# Designing a minibinder against SpoVG

The target is the bacterial putative septation protein SpoVG.

Target sequence: MEITEIKIYPINQDQLKAYVTITLDNCFVIRDLKIIQGDRRLFVAMPNKKDKKGIFRDIVHPINADTRNMIEQAVLTRYYAILTENPEELRAEAP

Starting binder: GFEMSMRFFIPEGMSIDDAVDKVYEFMEKYMKKNGIKEAFVSVYRESDNVLDVYLYVPPDGLQ

Structure prediction before any mutation:
């Protein structure tokens, strides 16, 4: 499995830094990933839905930790590159 | 907010789906006990018998 495209839509609303869309193997699109500022680091939240008990549970997600780490690293690397190249990023439209 | 990582061992003979359900049940109780009203909870398979669990509580997620 290969990430063939990463689209990042910076929004910079407090902890929510960006919306993300990724394409896998040039044939499958996942929208509504998010880059979130945690206390110690940025992390990538998968598409999720809040359940009635207050848990934001992932609805589209990697099964194993290696794949989760690969996706997160790829997305964050792209995000940092964008911030370095264009400090004034284009405003993203809501997904 | 705060973040935490945990590891859960899958009992012999339990399916992954049942183990994941038990992780979410544990996290519900943990959140209630610690005054957490909302949190991101992600569960990933580390190995055949281990689940990695990541918890992030946003600033608005506390009582």
């Amino acid at each position: 499995m290969e990430i063939t495209e990463i689209k990042i839509y910076p929004i910079n609303q407090d902890q929510l830094k960006a919306y993300v869309t990724i394409t896998l193997d040039n044939c499958f699109v996942i929208r509504d990933l998010k880059i979130i500022q945690g206390d110690r680091r940025l992390f990538v939240a998968m598409p999720n839905k809040k359940d009635k008990k207050g848990i934001f549970r992932d609805i589209v997600h990697p099964i194993n930790a290696d794949t989760r780490n690969m996706i997160e690293q790829a997305v964050l690397t792209r995000y940092y590159a964008i911030l370095t190249e264009n400090p004034e990023e284009l405003r993203a439209e809501a997904p | 907010g705060f973040e935490m990582s945990m590891r859960f061992f899958i009992p012999e003979g339990m399916s992954i789906d049942d183990a994941v359900d038990k992780v979410y049940e544990f996290m519900e109780k943990y959140m209630k006990k610690n005054g957490i009203k909302e949190a991101f909870v992600s569960v990933y398979r580390e190995s055949d018998n281990v689940l990695d669990v990541y918890l992030y509580v946003p600033p608005d997620g506390l009582q």

Every structure and binding outcome here comes from prediction, and none has been measured.

1. The starting binder is the first reference, and its helix residue Y24 rests against target I55 and R57. What does Y24Q do to binding? It greatly impairs predicted binding, and the variant cannot be placed on the target with confidence. Glutamine probably cannot replace the broad packing surface of the ring.

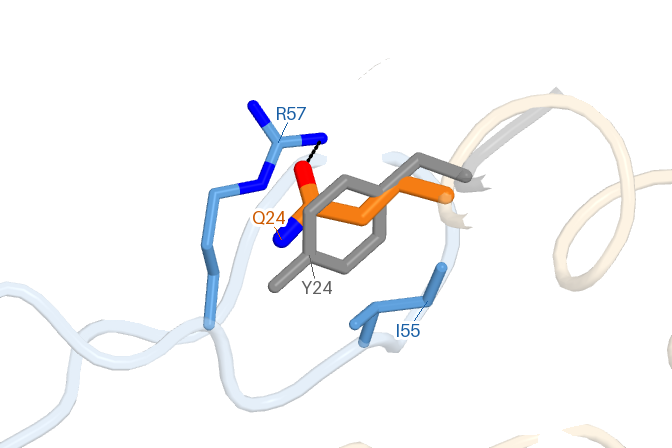
Y24Q beside target I55 and R57, with the old side chain gray, the new one orange and target residues blue. These views use one predicted model apiece and draw its polar contacts as dashes; the text counts only contacts that most of the models share.

2. Binder F2 hydrogen-bonds through its backbone to target D39, while binder Y44 lies against target P62, A65 and R68. How does the F2Y, Y44V variant compare with the reference? It is predicted to bind about as well, and the reference stays. Y2 only grazes D39, and V44 keeps just the R68 contact, which suggests that a ring at position 44 is dispensable.

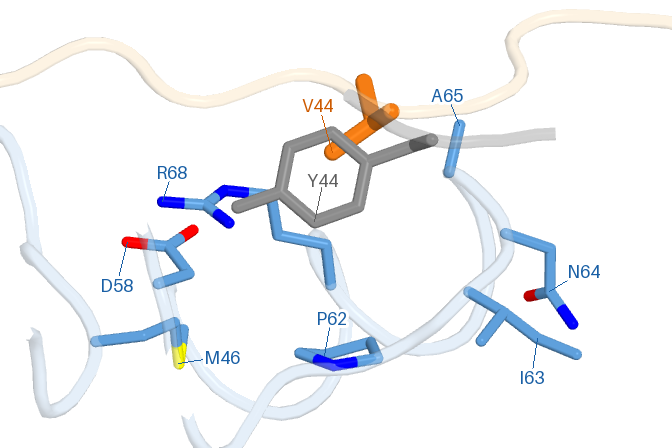
Y44V with target P62, A65, R68 and their neighbours.

3. On the binder's helix, E28 forms a salt bridge with target K53. Is binding stronger or weaker with E28K? Weaker, by prediction, so E28 stays. K28 still touches K53, but two positive charges now sit together and probably repel. The backbone bond from binder F2 to target D39 also disappears.

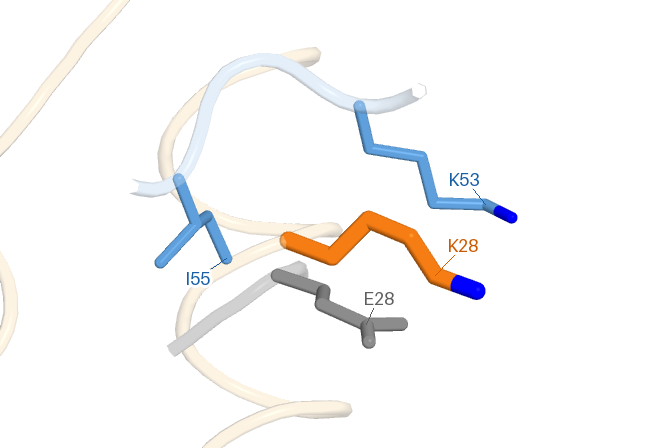
E28K beside target K53 and I55.

4. Binder F2 bonds to target D39, and V41, on the binder's second strand, touches target I55 and pairs backbones with target F56. Is F2E with V41R good or bad news? Bad news: predicted binding suffers greatly, and no reliable complex emerges. A long, charged arginine may fit poorly against hydrophobic I55, though F2E could share the blame.

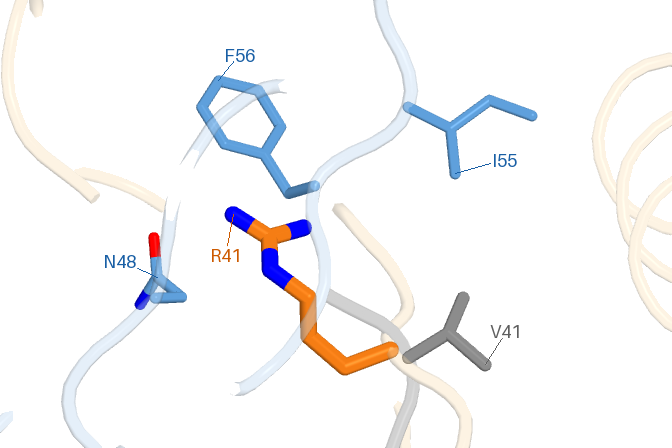
V41R among target N48, I55 and F56.

5. Binder Y24 contacts target I55 and R57, while binder loop residue K37 only brushes target K53 and G54. Is Y24W with K37D expected to increase affinity? No, a decrease is expected, and the pair is dropped. The variant's placement is uncertain, so contacts cannot show whether the larger ring or the reversed charge is responsible.

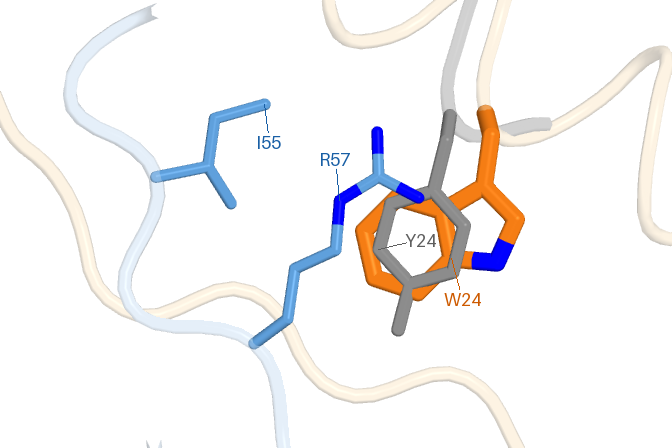
Y24W beside target I55 and R57.

6. Binder S5 has no consistent partner, while binder R45 touches target N64 and pairs backbones with target I63 and A65. What is the verdict on S5D with R45Q? Favourable: predicted binding goes up, and this variant becomes the reference. D5 forms a salt bridge with target R40, which binder E3 now also touches. Q45 loses the N64 contact but keeps the backbone bonds. The new charge pair is a plausible cause, although neither change is tested alone.

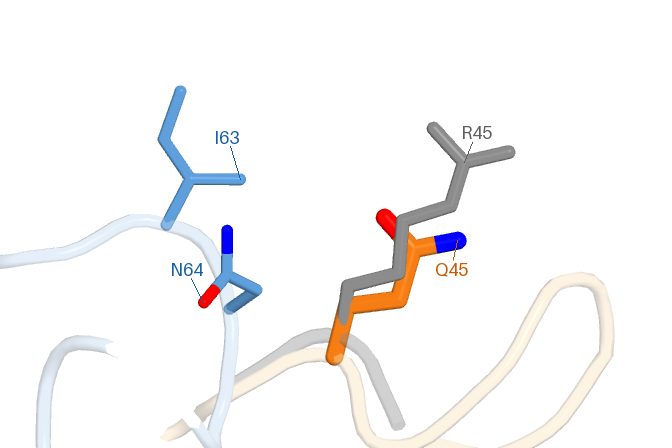
R45Q beside target I63 and N64.

7. Binder E38 forms a salt bridge with target K50 and touches target F56, and binder Y44 meets target P62, A65 and R68. What do E38A and Y44E do to binding? They impair it in the prediction. A38 loses the salt bridge, while E44 gains one with target R68 but sits near negatively charged target D58. Hydrogen bonds from binder V41 to target F56 and binder S42 to D58 vanish, suggesting a loosened strand.

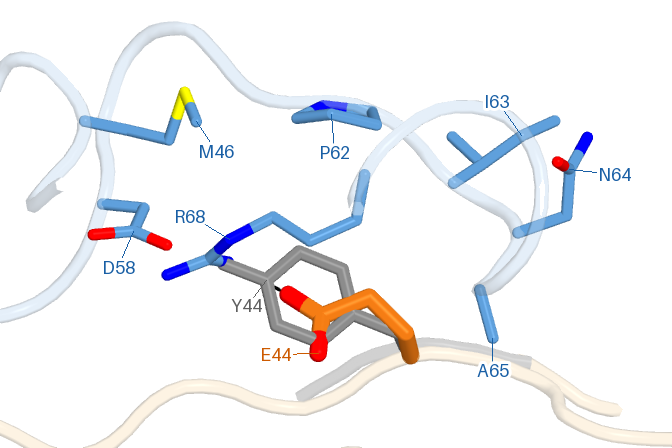
Y44E with target D58, N64, A65, R68 and their neighbours.

8. Binder Y24 leans on target I55 and R57, and binder P59 on target Q15. How does the Y24W, P59N variant bind? More weakly than the reference, as modelled. N59 still reaches Q15, but W24 keeps only R57. Tryptophan may be the wrong shape to meet I55, though removing proline could also loosen the binder's loop.

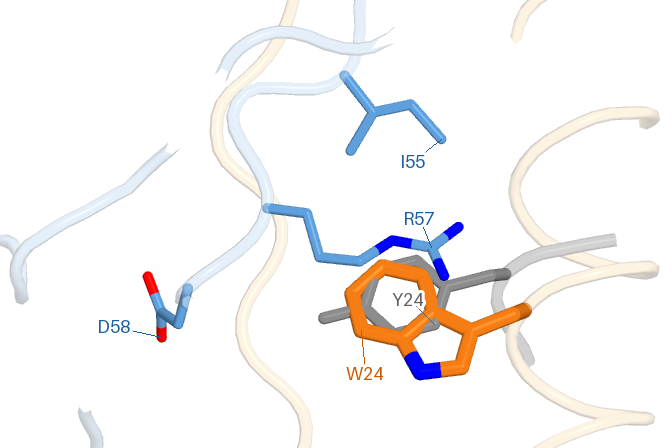
Y24W with target I55, R57 and D58.

9. On the binder's second strand, F40 sits against target I36, A45 and F56. Does F40I make binding stronger or weaker? Stronger, by prediction, and the change is carried forward. I40 touches only F56, while binder E3 trades its packing against target R40 for a hydrogen bond to the backbone of target D39, despite their like charges. The contacts do not clearly explain the gain, but branched isoleucine suits a strand and may steady it.

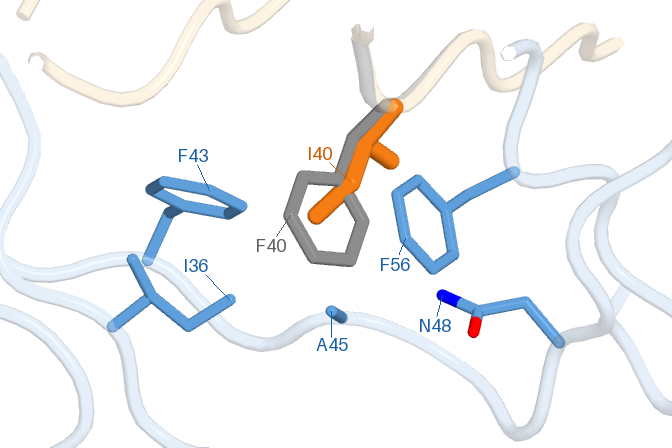
F40I among target I36, F43, A45, N48 and F56.

10. Binder S42 hydrogen-bonds to target D58, and binder Y54 rests on target F43. Is S42P with Y54F good or bad news? Bad news: computed binding falls steeply. F54 still meets F43, but P42 hardly reaches D58. Backbone bonds from binder V41 and Q45 to target F56 and I63 are lost, as is binder Y44's contact with target P62. Proline, which lacks a backbone NH, is the likelier culprit because it disrupts strands.

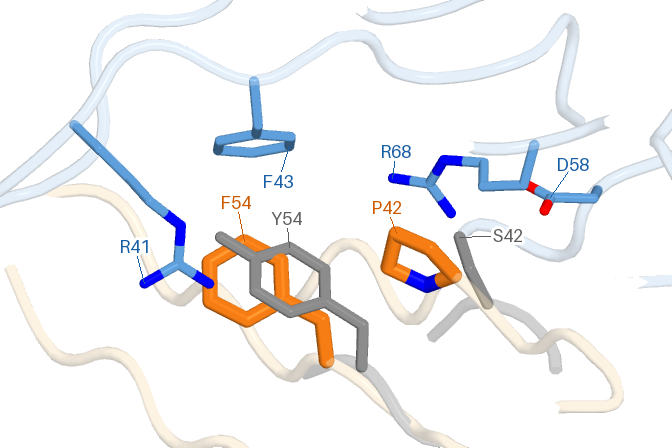
S42P and Y54F with target R41, F43, D58 and R68.

11. Binder E3 hydrogen-bonds to the backbone of target D39 and R40, and binder Y24 covers target I55 and R57. Should E3H with Y24H raise affinity? No, a large decrease is expected, with no dependable bound arrangement. Histidine may be too small and polar at position 24, but its effect cannot be separated from the loss of E3.

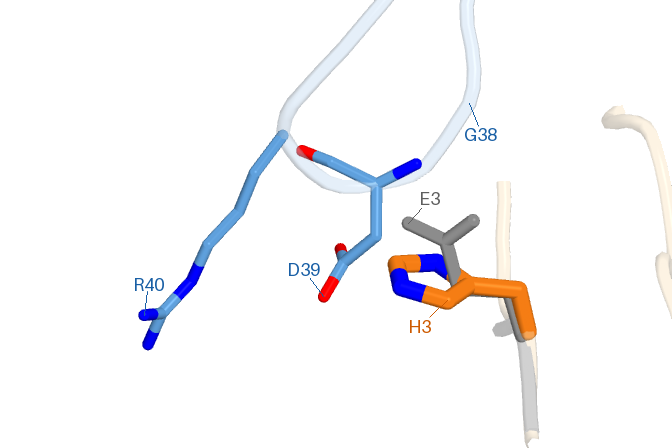
E3H, laid onto the earlier design's pose, beside target G38, D39 and R40.

12. Binder Q45 pairs backbones with target I63 and A65. What verdict does Q45F earn? Neutral: predicted binding is about flat, and Q45 stays. F45 lies against target H61, I63 and N64 but keeps only the backbone bond to A65. Binder I16, Y24 and Y44 gain contacts while binder E3 and E38 lose some, so the effects may cancel.

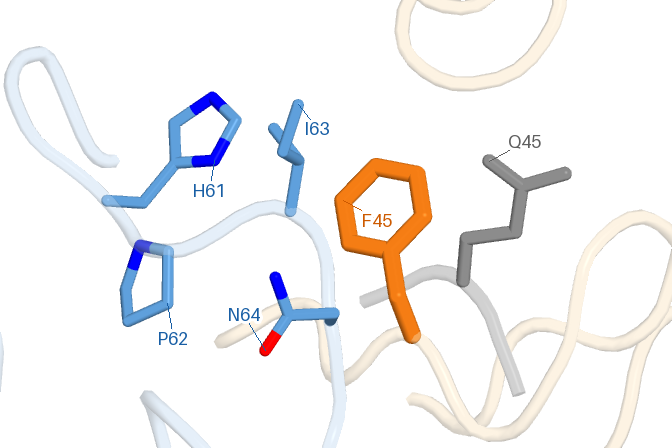
Q45F beside target H61, P62, I63 and N64.

13. Binder I40 touches target F56. How does I40K affect binding? It impairs modelled binding, even though K40 reaches target A45 and F56 and forms a salt bridge with target D58. Placing a charge in these largely hydrophobic surroundings probably costs more than the bridge returns.

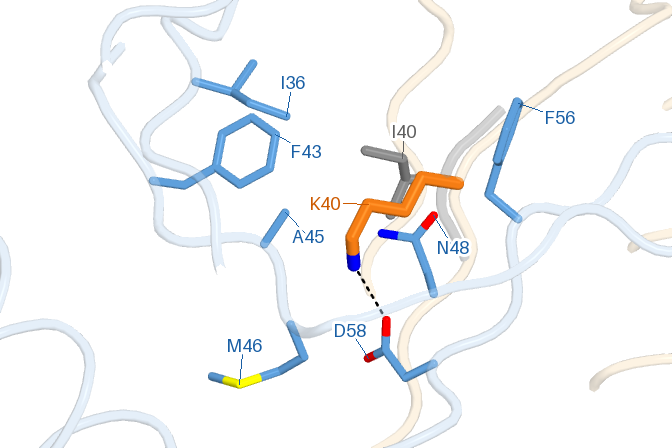
I40K with target A45, F56, D58 and their neighbours.

14. On the binder's third strand, Y56 nestles against target I36, G38 and F43. How does the Y56F variant compare with the reference? It is predicted to bind more weakly. The ring keeps the same partners, and binder E3 and D5 gain salt bridges with target R40. The hydroxyl appears to matter, but these contacts do not show why.

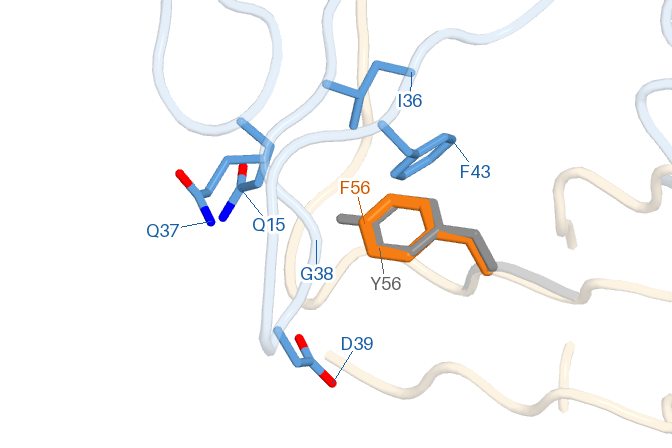
Y56F with target I36, Q37, G38, F43 and their neighbours.

15. Binder E28 pairs with target K53, while binder V41 meets target I55 and the backbone of target F56. Is binding stronger or weaker with E28D and V41W? Much weaker, by prediction, and no convincing complex forms. Tryptophan may crowd the paired strands, and the shorter aspartate may struggle to reach K53.

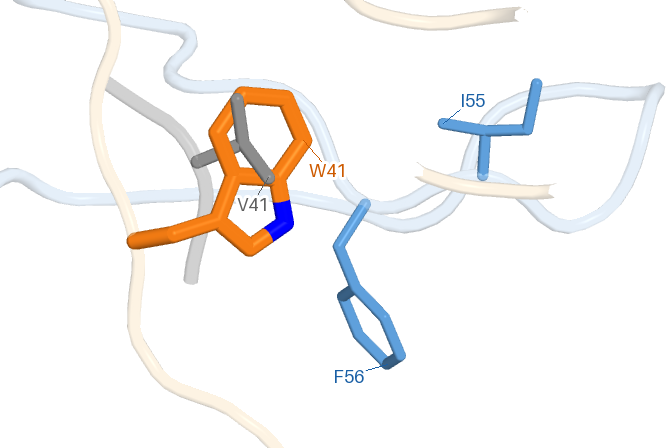
V41W beside target I55 and F56.

16. Binder A39 makes backbone hydrogen bonds with target G54 and F56. Is A39Y good or bad news? Bad news: predicted binding drops sharply, leaving the binder's position uncertain. There is probably too little room for tyrosine where the backbones come together.

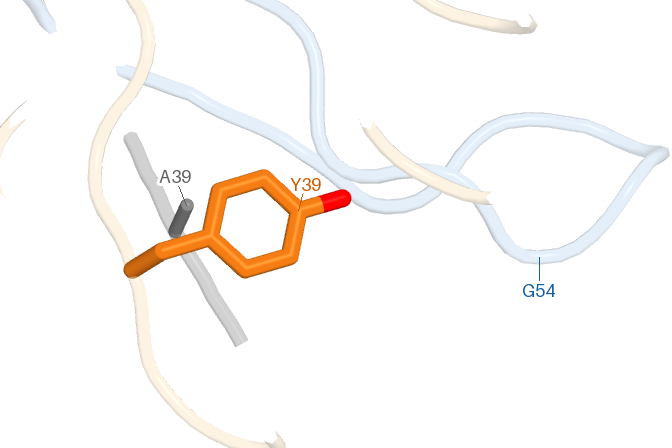
A39Y beside target G54.

17. Binder Y24 lies across target I55 and R57. Is Y24R expected to increase affinity? No, a large decrease is expected, and the variant finds no trustworthy fit. Arginine may repel R57, but uncharged glutamine also fares badly here, so losing tyrosine's packing is the likelier common cause.

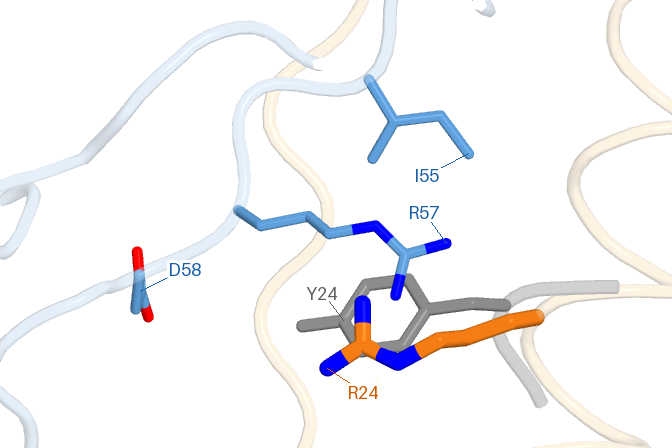
Y24R with target I55, R57 and D58.

18. Binder K37 makes only glancing contact with target K53 and G54. What is the verdict on K37L? Neutral: computed binding is essentially level, and K37 stays. Leucine likewise just skims those residues, so this side chain probably contributes little to the interface.

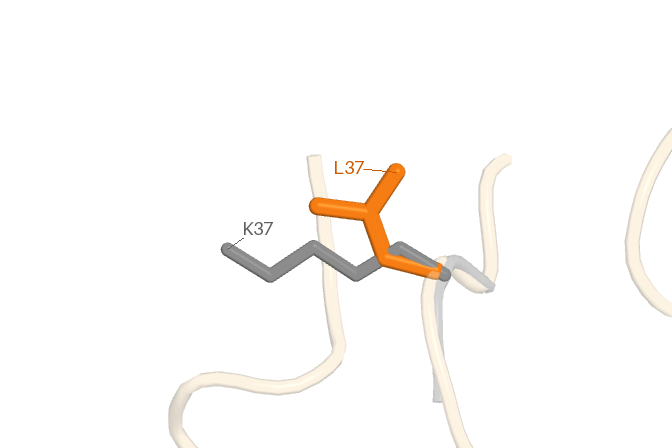
K37L, with no target residue close enough to be drawn.

19. Binder D21 has no lasting target contact, and binder Y54 sits on target F43. What do D21E and Y54H do to binding? They improve it in the prediction, and both are kept. E21 forms a salt bridge with target R57, H54 still meets F43, and binder E3 gains contact with target G38. Glutamate's extra reach may explain the gain, though neither change is isolated.

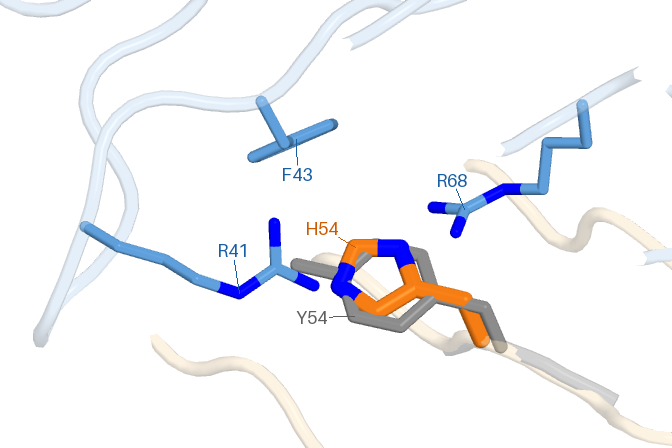
Y54H with target R41, F43 and R68.

The best design carries S5D, D21E, F40I, R45Q and Y54H. It is predicted to bind far better than the starting binder, with a confidently modelled interface.

Final binder: GFEMDMRFFIPEGMSIDDAVEKVYEFMEKYMKKNGIKEAIVSVYQESDNVLDVHLYVPPDGLQ

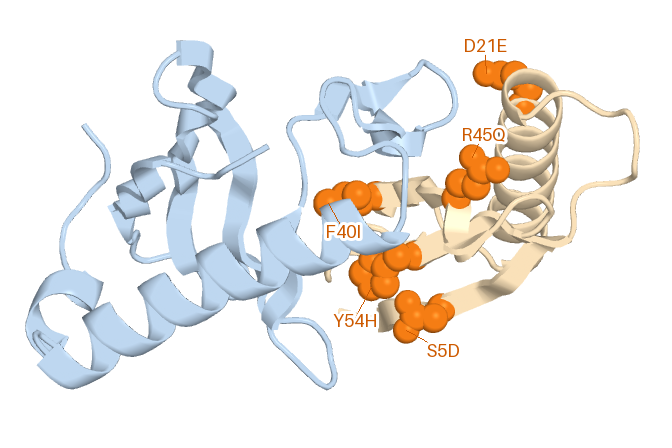
The whole final complex, with the target pale blue, the binder pale orange and side chains that differ from the start as orange spheres.

The predictions favour a binder whose second strand pairs with the target's backbone, through binder A39 and V41 at target G54 and F56, and binder Q45 at target I63 and A65. Along that strand they prefer small A39, branched hydrophobic I40 and V41, and S42 bonding to target D58. Around it, they favour tyrosine at binder position 24, against target I55 and R57, and at binder position 56, against target I36 and F43.

Acidic side chains complete the modelled interface: binder E3, D5, E21, E28 and E38 meet target R41, R40, R57, K53 and K50, respectively. Binder positions 2, 37, 44 and 45 tolerate some variation. The predictions argue against replacing binder Y24 or Y56, adding bulk at 39, or putting a positive charge at 28 or 40. Less directly, from paired changes, they also discourage large residues at 41 and proline at 42.